# A minibinder for small nuclear ribonucleoprotein E, substitution by substitution

Our starting design is a 67-residue minibinder that lays its first strand along a strand of the target, small nuclear ribonucleoprotein E from Plasmodiidae. Its first helix covers the neighbouring sheet surface, while its second strand and second helix face the target's N-terminal region.

Target sequence: MATTNKKLQKIMTQPINQIFRFFTNKTVVQIWLYDKPDMRIEGIILGFDEYMNMVLDQTKEISVKKNTKKELGKILLKGDTITLIMEVKNEET

Starting design: MKEELLKVLRFILEQVEKEGDVVKEDTTFLVFFISKGRPYIIPFEADDHEDFINTLKDLIELAKQLN

This is the structural model for those sequences.
Amino acid sequence: MATTNKKLQKIMTQPINQIFRFFTNKTVVQIWLYDKPDMRIEGIILGFDEYMNMVLDQTKEISVKKNTKKELGKILLKGDTITLIMEVKNEET
Amino acid sequence: MKEELLKVLRFILEQVEKEGDVVKEDTTFLVFFISKGRPYIIPFEADDHEDFINTLKDLIELAKQLN
């Protein structure tokens, strides 16, 4: 249920609008996982559903402590594992 | 719901405080949480690391005021 706090209601949006922007722009995103603080997933969104299960492609598994990236290709992420999606603005060039 | 949102926000804040400069320039973030089987997001933008942390702290304080 949406909050009664006006400030939070103003900020909260339906998930599909924001994810759709990332999908259409082919934005590279980094995803933080609730149960795995050392692991993050980087990739582009190929598709998603109403439960925010997502198919990502060109993915890299990132170990934060090891500072390593491992290519995974196409993966499915369950919506209930996702805590944060951030835009990767600065592709290392 | 309040409890789900607080858990996610606190988790993110803990990671950011340990990490250092997560945000280098104006970047869009989406906080995700599930409440009663429904997904919600809170989008926000942050200009730098300090702005990101302050925004997360503000969201936590707002979430504490939920019923």
């Amino acid at each position: 249920m949406a909050t009664t706090n006006k400030k939070l209601q103003k900020i909260m949006t339906q998930p599909i609008n924001q994810i759709f922007r990332f999908f259409t722009n082919k934005t590279v995103v980094q995803i933080w996982l609730y149960d795995k603080p050392d692991m993050r997933i980087e990739g582009i969104i190929l598709g998603f559903d109403e439960y925010m299960n997502m198919v990502l492609d060109q993915t890299k598994e990132i170990s934060v402590k090891k500072n390593t990236k491992k290519e995974l290709g196409k993966i499915l992420l369950k919506g209930d594992t996702i805590t944060l999606i951030m835009e990767v603005k600065n592709e290392e060039t | 719901m309040k409890e789900e949102l607080l858990k996610v926000l606190r988790f993110i804040l803990e990671q950011v405080e340990k990490e250092g400069d997560v945000v280098k320039e104006d970047t869009t973030f989406l906080v995700f949480f599930i409440s009663k089987g429904r997904p919600y997001i809170i989008p926000f933008e942050a200009d730098d690391h300090e702005d990101f942390i302050n925004t997360l702290k503000d969201l936590i304080e707002l979430a504490k005021q939920l019923n």

Every structure here is computed, and each verdict rests on a prediction about the interface rather than a measured affinity. We compare each candidate with the baseline, the best design so far.

## Gln15→Glu

Is Gln15→Glu affinity-enhancing, affinity-reducing or affinity-neutral? It is predicted to be neutral. On the binder's first helix, glutamine lies against target Trp32 and Pro37. Glutamate adds a charge but has nearly the same shape and keeps those contacts. The starting design remains the baseline.

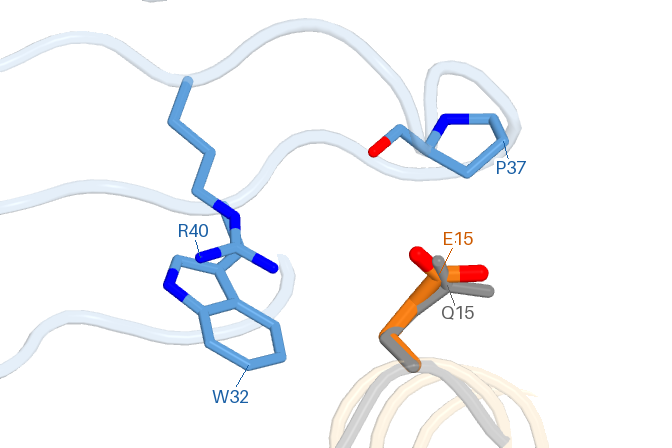
Gln15→Glu, with the old side chain gray, the new one orange, and target Trp32, Pro37 and Arg40 blue. Each close-up shows one of several predicted models, with close polar atoms joined by dashes; the text counts only contacts that most of the models share.

## Leu62→Gly

Does Leu62→Gly strengthen the binder's hold? No, predicted binding stays roughly where it was. This second-helix leucine rests on target Leu8, which glycine hardly reaches, and binder Pro43 also loses target Ile11. These contacts seem to contribute little, and the baseline stands.

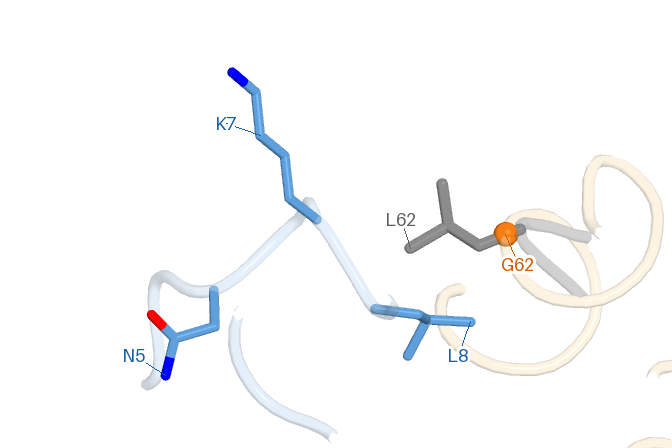
Leu62→Gly beside target Asn5, Lys7 and Leu8.

## Tyr40→Asp

Which direction does binding move with Tyr40→Asp? Nowhere; the prediction stays flat. The second-strand tyrosine touches target Met12, whereas aspartate finds no lasting partner. Binder Pro43 gains target Pro15, and binder Ile12 loses target Thr83. The ring appears dispensable, but without a gain we keep it.

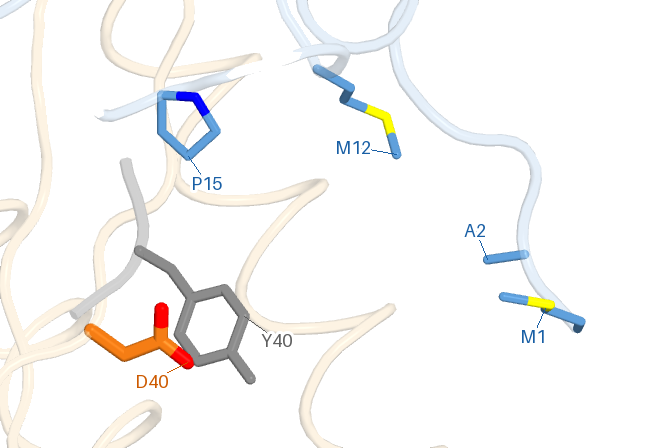
Tyr40→Asp with target Met1, Ala2, Met12 and Pro15.

## Phe32→Val

How would you categorise Phe32→Val? It is predicted to enhance affinity. From the binder's first strand, phenylalanine reaches target Ile19, Met52, Met54, Ile82, Thr83 and Ile85. Valine keeps Met52, Ile82 and Ile85, along with the backbone hydrogen bond to target Thr83. Elsewhere, binder Pro43 loses target Ile11.

Why might less contact be better? Valine branches close to the backbone, which suits a strand, and it may fit this hydrophobic patch with less crowding than a ring. That is an inference, since the contacts alone do not explain the gain. Val32 enters the baseline.

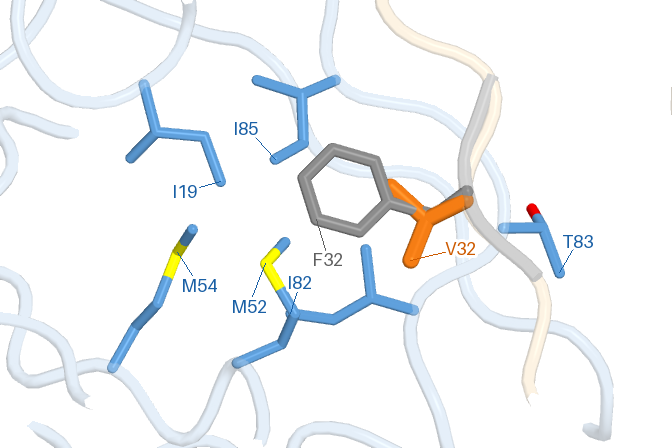
Phe32→Val among target Ile19, Met52, Met54, Ile82, Thr83 and Ile85.

## Val16→Ile

Does Val16→Ile tighten the grip? No, modelled binding is about the same. Either side chain meets target Trp32 from the first helix, so the extra carbon finds no new partner. Binder Ile42 gains target Met12, while binder Gln15 and Leu30 lose target Pro37 and Ile19, respectively. Valine stays.

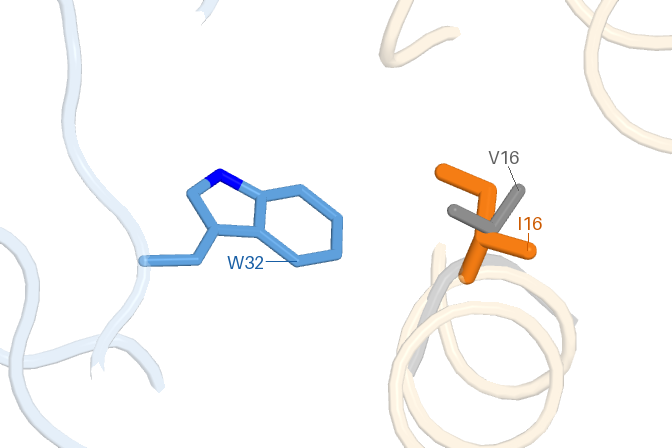
Val16→Ile next to target Trp32.

## Leu30→Ala

Which way does Leu30→Ala send binding? Neither up nor down, by prediction. The first-strand leucine nestles against target Gln18, Ile19, Phe22 and Ile85, and alanine retains only the backbone hydrogen bond to Ile85. Binder Thr28 picks up target Gln18, and binder Leu62 reaches target Thr4. Perhaps strand pairing matters more here than the side chain. The baseline keeps leucine.

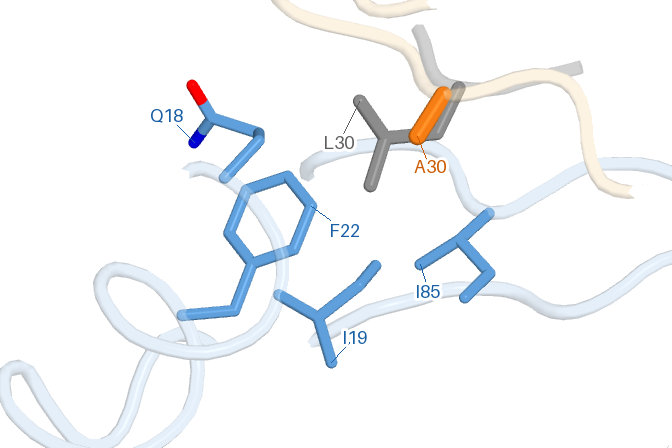
Leu30→Ala with target Gln18, Ile19, Phe22 and Ile85.

## Phe11→His

Does Phe11→His count as enhancing, reducing or neutral? Neutral, for predicted affinity. This first-helix phenylalanine spans target Leu33, Tyr34, Pro37 and Thr83, while the smaller, more polar histidine keeps only Tyr34. Binder Ile42 gains target Met12, and binder Leu30 loses target Ile19. Broad coverage here seems optional, and the baseline is unchanged.

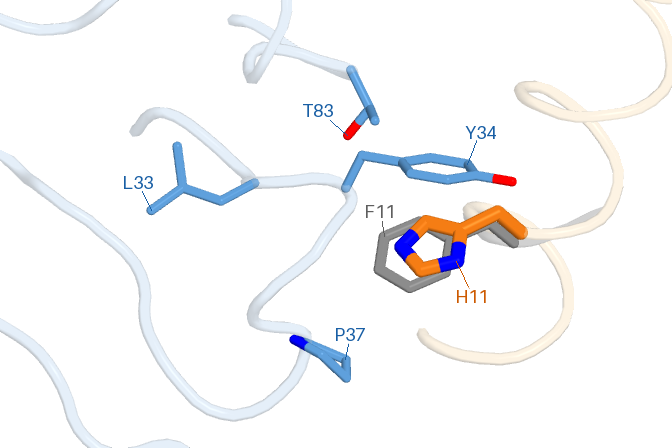
Phe11→His near target Leu33, Tyr34, Pro37 and Thr83.

## Val16→Met

Does Val16→Met make the binder hold more firmly? No, the computed hold is much as before. Methionine is longer and more flexible, yet it meets the same target Trp32, and binder Glu25 slips away from target Lys89. The tryptophan apparently accepts several hydrophobic neighbours at this helix position. We stay with valine.

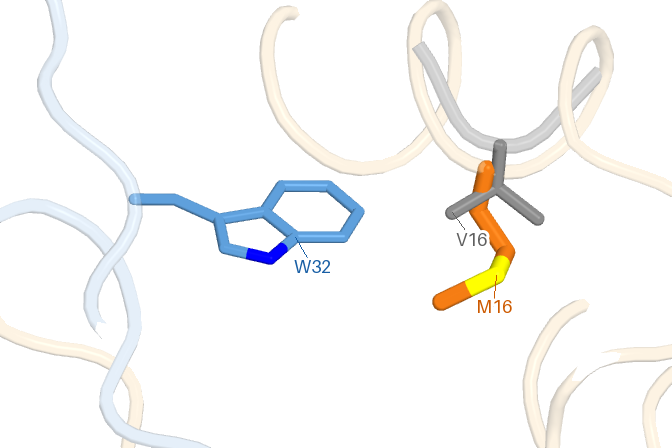
Val16→Met beside target Trp32.

## Glu25→Tyr

Where does binding go with Glu25→Tyr? It is predicted to stay level. Glutamate, in the loop before the first strand, leans on target Lys89, whereas tyrosine makes no consistent contact.

Binder Glu19 loses its salt bridge to target Arg40, binder Asp26 its backbone hydrogen bond to target Lys89, and binder Thr27 its contact with target Glu87. Possibly in compensation, binder Met1 and Phe33 meet target Met12, and binder Val23 meets target Met86. We set this candidate aside.

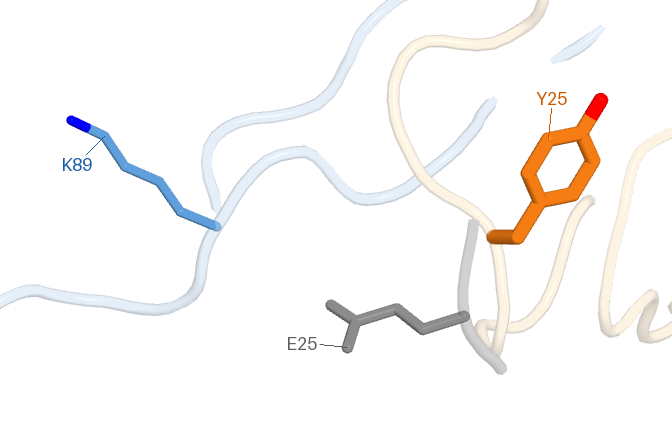
Glu25→Tyr with target Lys89.

## Glu45→Arg

Which category fits Glu45→Arg? Affinity-neutral, in the prediction. The second-strand glutamate only grazes target Lys7, and arginine ends up near target Lys89. Like charges repel, but flexible side chains and surrounding water may soften the cost. Glutamate remains.

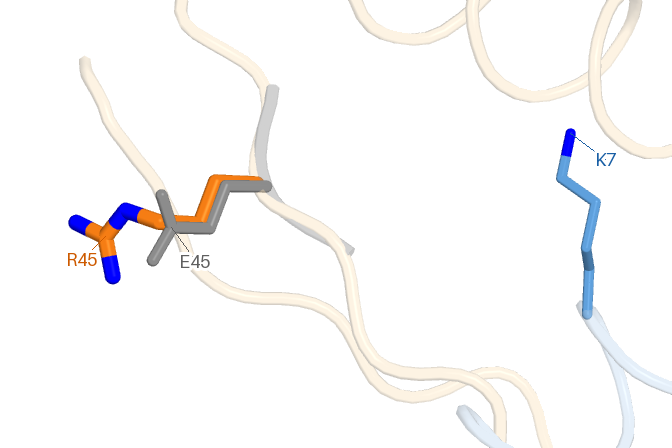
Glu45→Arg with target Lys7.

## Ile12→Trp

Does Ile12→Trp strengthen the hold on the target? No, predicted binding gets weaker. From the first helix, isoleucine fits against target Trp32, Thr83 and Leu84. Tryptophan trades Leu84 for target Pro37 and adds a hydrogen bond to Thr83.

Now consider its neighbours: binder Val8 and Phe11 both lose target Thr83, and Phe11 also loses target Leu33. The bulky ring plausibly disturbs how the helix sits. Gains farther away do not make up for it, although binder Met1 reaches target Met12, binder Thr27 reaches target Met86, and binder Asp26 forms a salt bridge with target Lys89. We keep isoleucine.

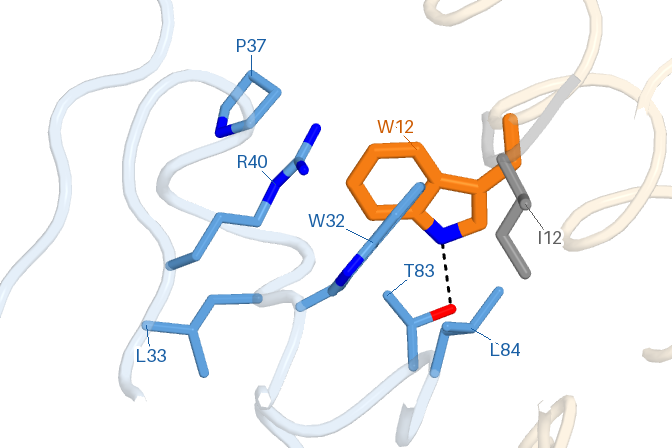
Ile12→Trp among target Trp32, Leu33, Pro37, Arg40, Thr83 and Leu84.

## Glu45→Gln

In which direction does Glu45→Gln shift binding? Neither; modelled binding is flat. Removing the charge ends the faint contact with target Lys7, and binder Leu62 parts from target Leu8. Together with the arginine result, this suggests that charge at this position matters little in the current baseline, which we retain.

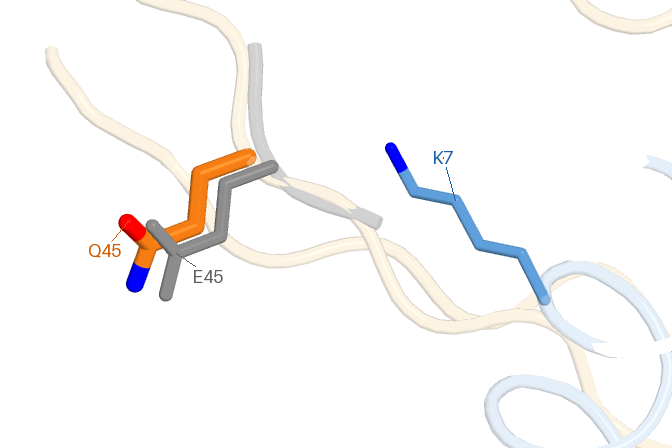
Glu45→Gln near target Lys7.

## Asp58→Arg

How should we classify Asp58→Arg? As neutral for computed affinity. Aspartate on the second helix just brushes target Thr4, and arginine settles on no partner, which may be why reversing the charge does little. Binder Met1 and Phe33 gain target Met12, and binder Ile41 pairs its backbone with target Thr13, while binder Leu30 loses target Ile19. The baseline holds.

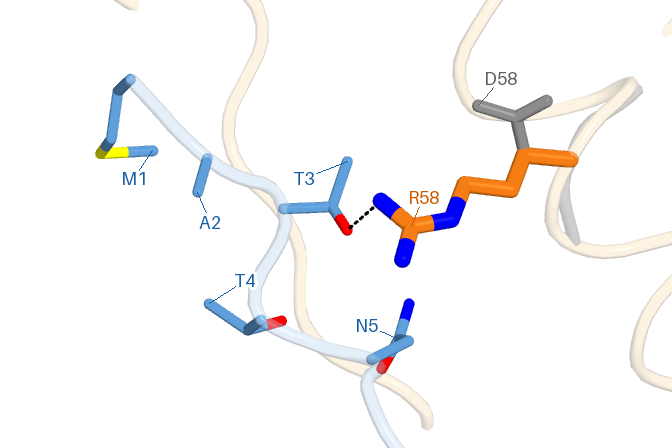
Asp58→Arg beside target residues Met1 through Asn5.

## Phe11→Trp

Does Phe11→Trp give a stronger grip? No, predicted binding hardly moves. The larger ring keeps all of phenylalanine's partners and adds target Trp32, while binder Gln15 loses target Pro37. As with histidine, the extent of contact here does not seem to decide the outcome. Phenylalanine stays.

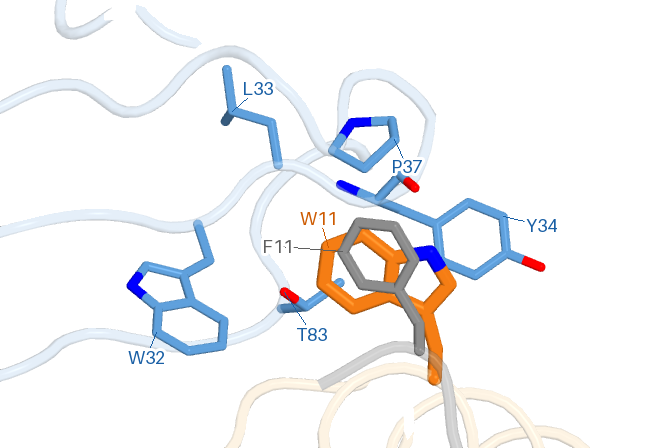
Phe11→Trp with target Trp32, Leu33, Tyr34, Pro37 and Thr83.

## Pro43→Gly

Which direction does binding take with Pro43→Gly? Upward, the prediction says. Proline in the second strand touches target Gln18, whereas glycine makes a backbone-to-backbone hydrogen bond with target Met12. Target Lys10 also gains a backbone hydrogen bond with binder Glu45 and a salt bridge with binder Asp51, and binder Thr28 takes over the contact with target Gln18.

What can glycine offer without a side chain? It has the backbone NH that proline lacks, and much more freedom of shape. Either could let the target's loop settle along this strand. We carry Gly43 forward with Val32.

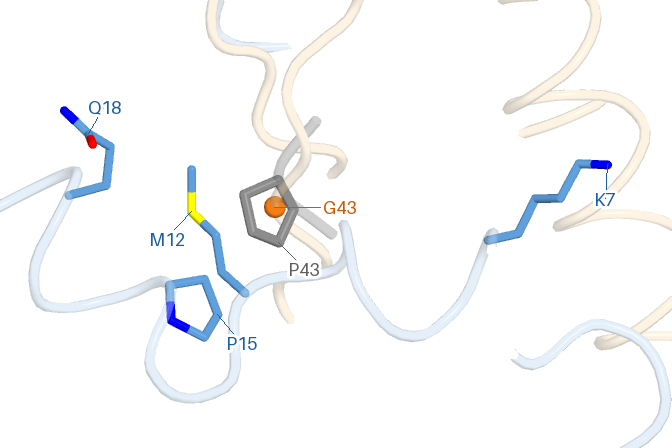
Pro43→Gly with target Lys7, Met12, Pro15 and Gln18.

## Asp26→Lys

Is Asp26→Lys enhancing, reducing or neutral? It enhances predicted affinity. The loop aspartate has a backbone hydrogen bond to target Lys89, a residue the new lysine scarcely reaches. The gains appear on the second helix, where binder Thr55 meets target Lys10 and binder Leu62 meets target Thr4. The local contacts do not explain this result. Lys26 joins the baseline.

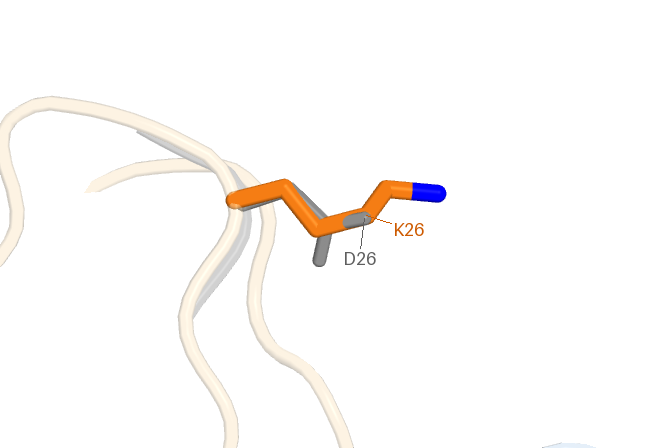
Asp26→Lys, with no target residue close enough to be drawn.

## Leu30→Phe

Does Leu30→Phe strengthen binding? No, it is expected to stay about where it was. Phenylalanine preserves leucine's contacts and backbone hydrogen bond, and extends to target Met12 and Pro15. Binder Thr28 shifts its packing from target Gln18 to Glu87, binder Ile41 gains target Ile19, and binder Leu62 loses target Thr4. As with alanine, side-chain size seems secondary here, and leucine stays.

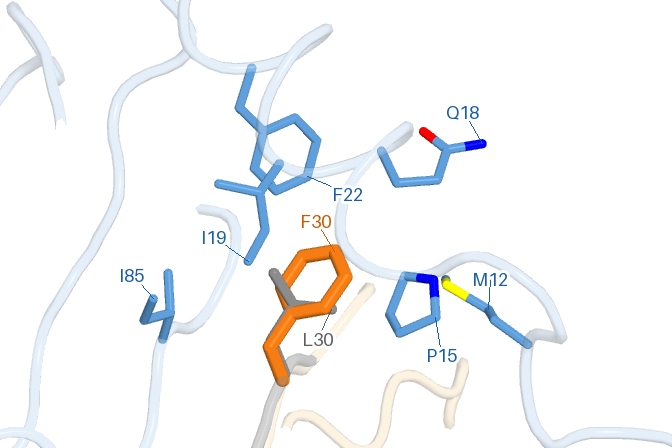
Leu30→Phe among target Met12, Pro15, Gln18, Ile19, Phe22 and Ile85.

## Phe32→Val, Pro43→Gly and Asp26→Lys together

The best design overall combines these three substitutions. It ranks far above the start in the predictions, and its interface is modelled with confidence.

Final design: MKEELLKVLRFILEQVEKEGDVVKEKTTFLVVFISKGRPYIIGFEADDHEDFINTLKDLIELAKQLN

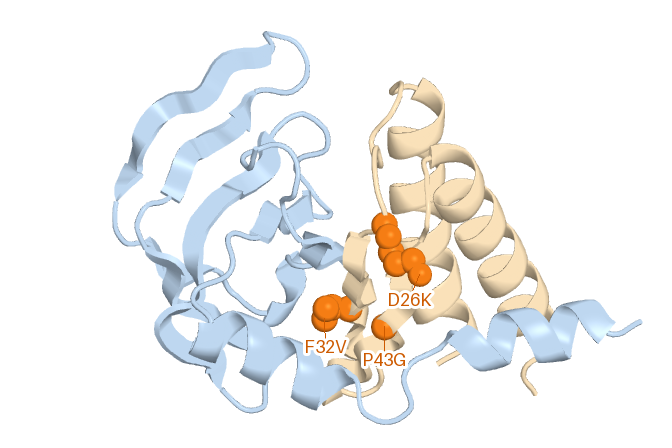
The whole final complex, with the target pale blue, the binder pale orange, and side chains that differ from the start as orange spheres.

So what does this target want from a binder? The predictions favor backbone pairing along both strands: binder Thr28, Leu30 and Val32 bond to target Glu87, Ile85 and Thr83, respectively, and binder Gly43 bonds to target Met12. They prefer compact valine to phenylalanine at binder position 32, and glycine to proline at 43. With glycine in place, target Lys10 engages binder Glu45 and Asp51. Lysine is also favored over aspartate at binder position 26, for reasons that remain unclear.

On the first helix, the favored design presents a hydrophobic face to target Trp32, Thr83 and Leu84, with isoleucine at binder position 12, where tryptophan is best avoided. Binder positions 11, 16 and 30 tolerate the different sizes tried, and charge changes at 15, 45 and 58 make little predicted difference. Above all, the predictions favor an available strand backbone and modestly sized hydrophobic side chains at binder positions 12 and 32, and they give no reason to add bulk simply to touch more of the target.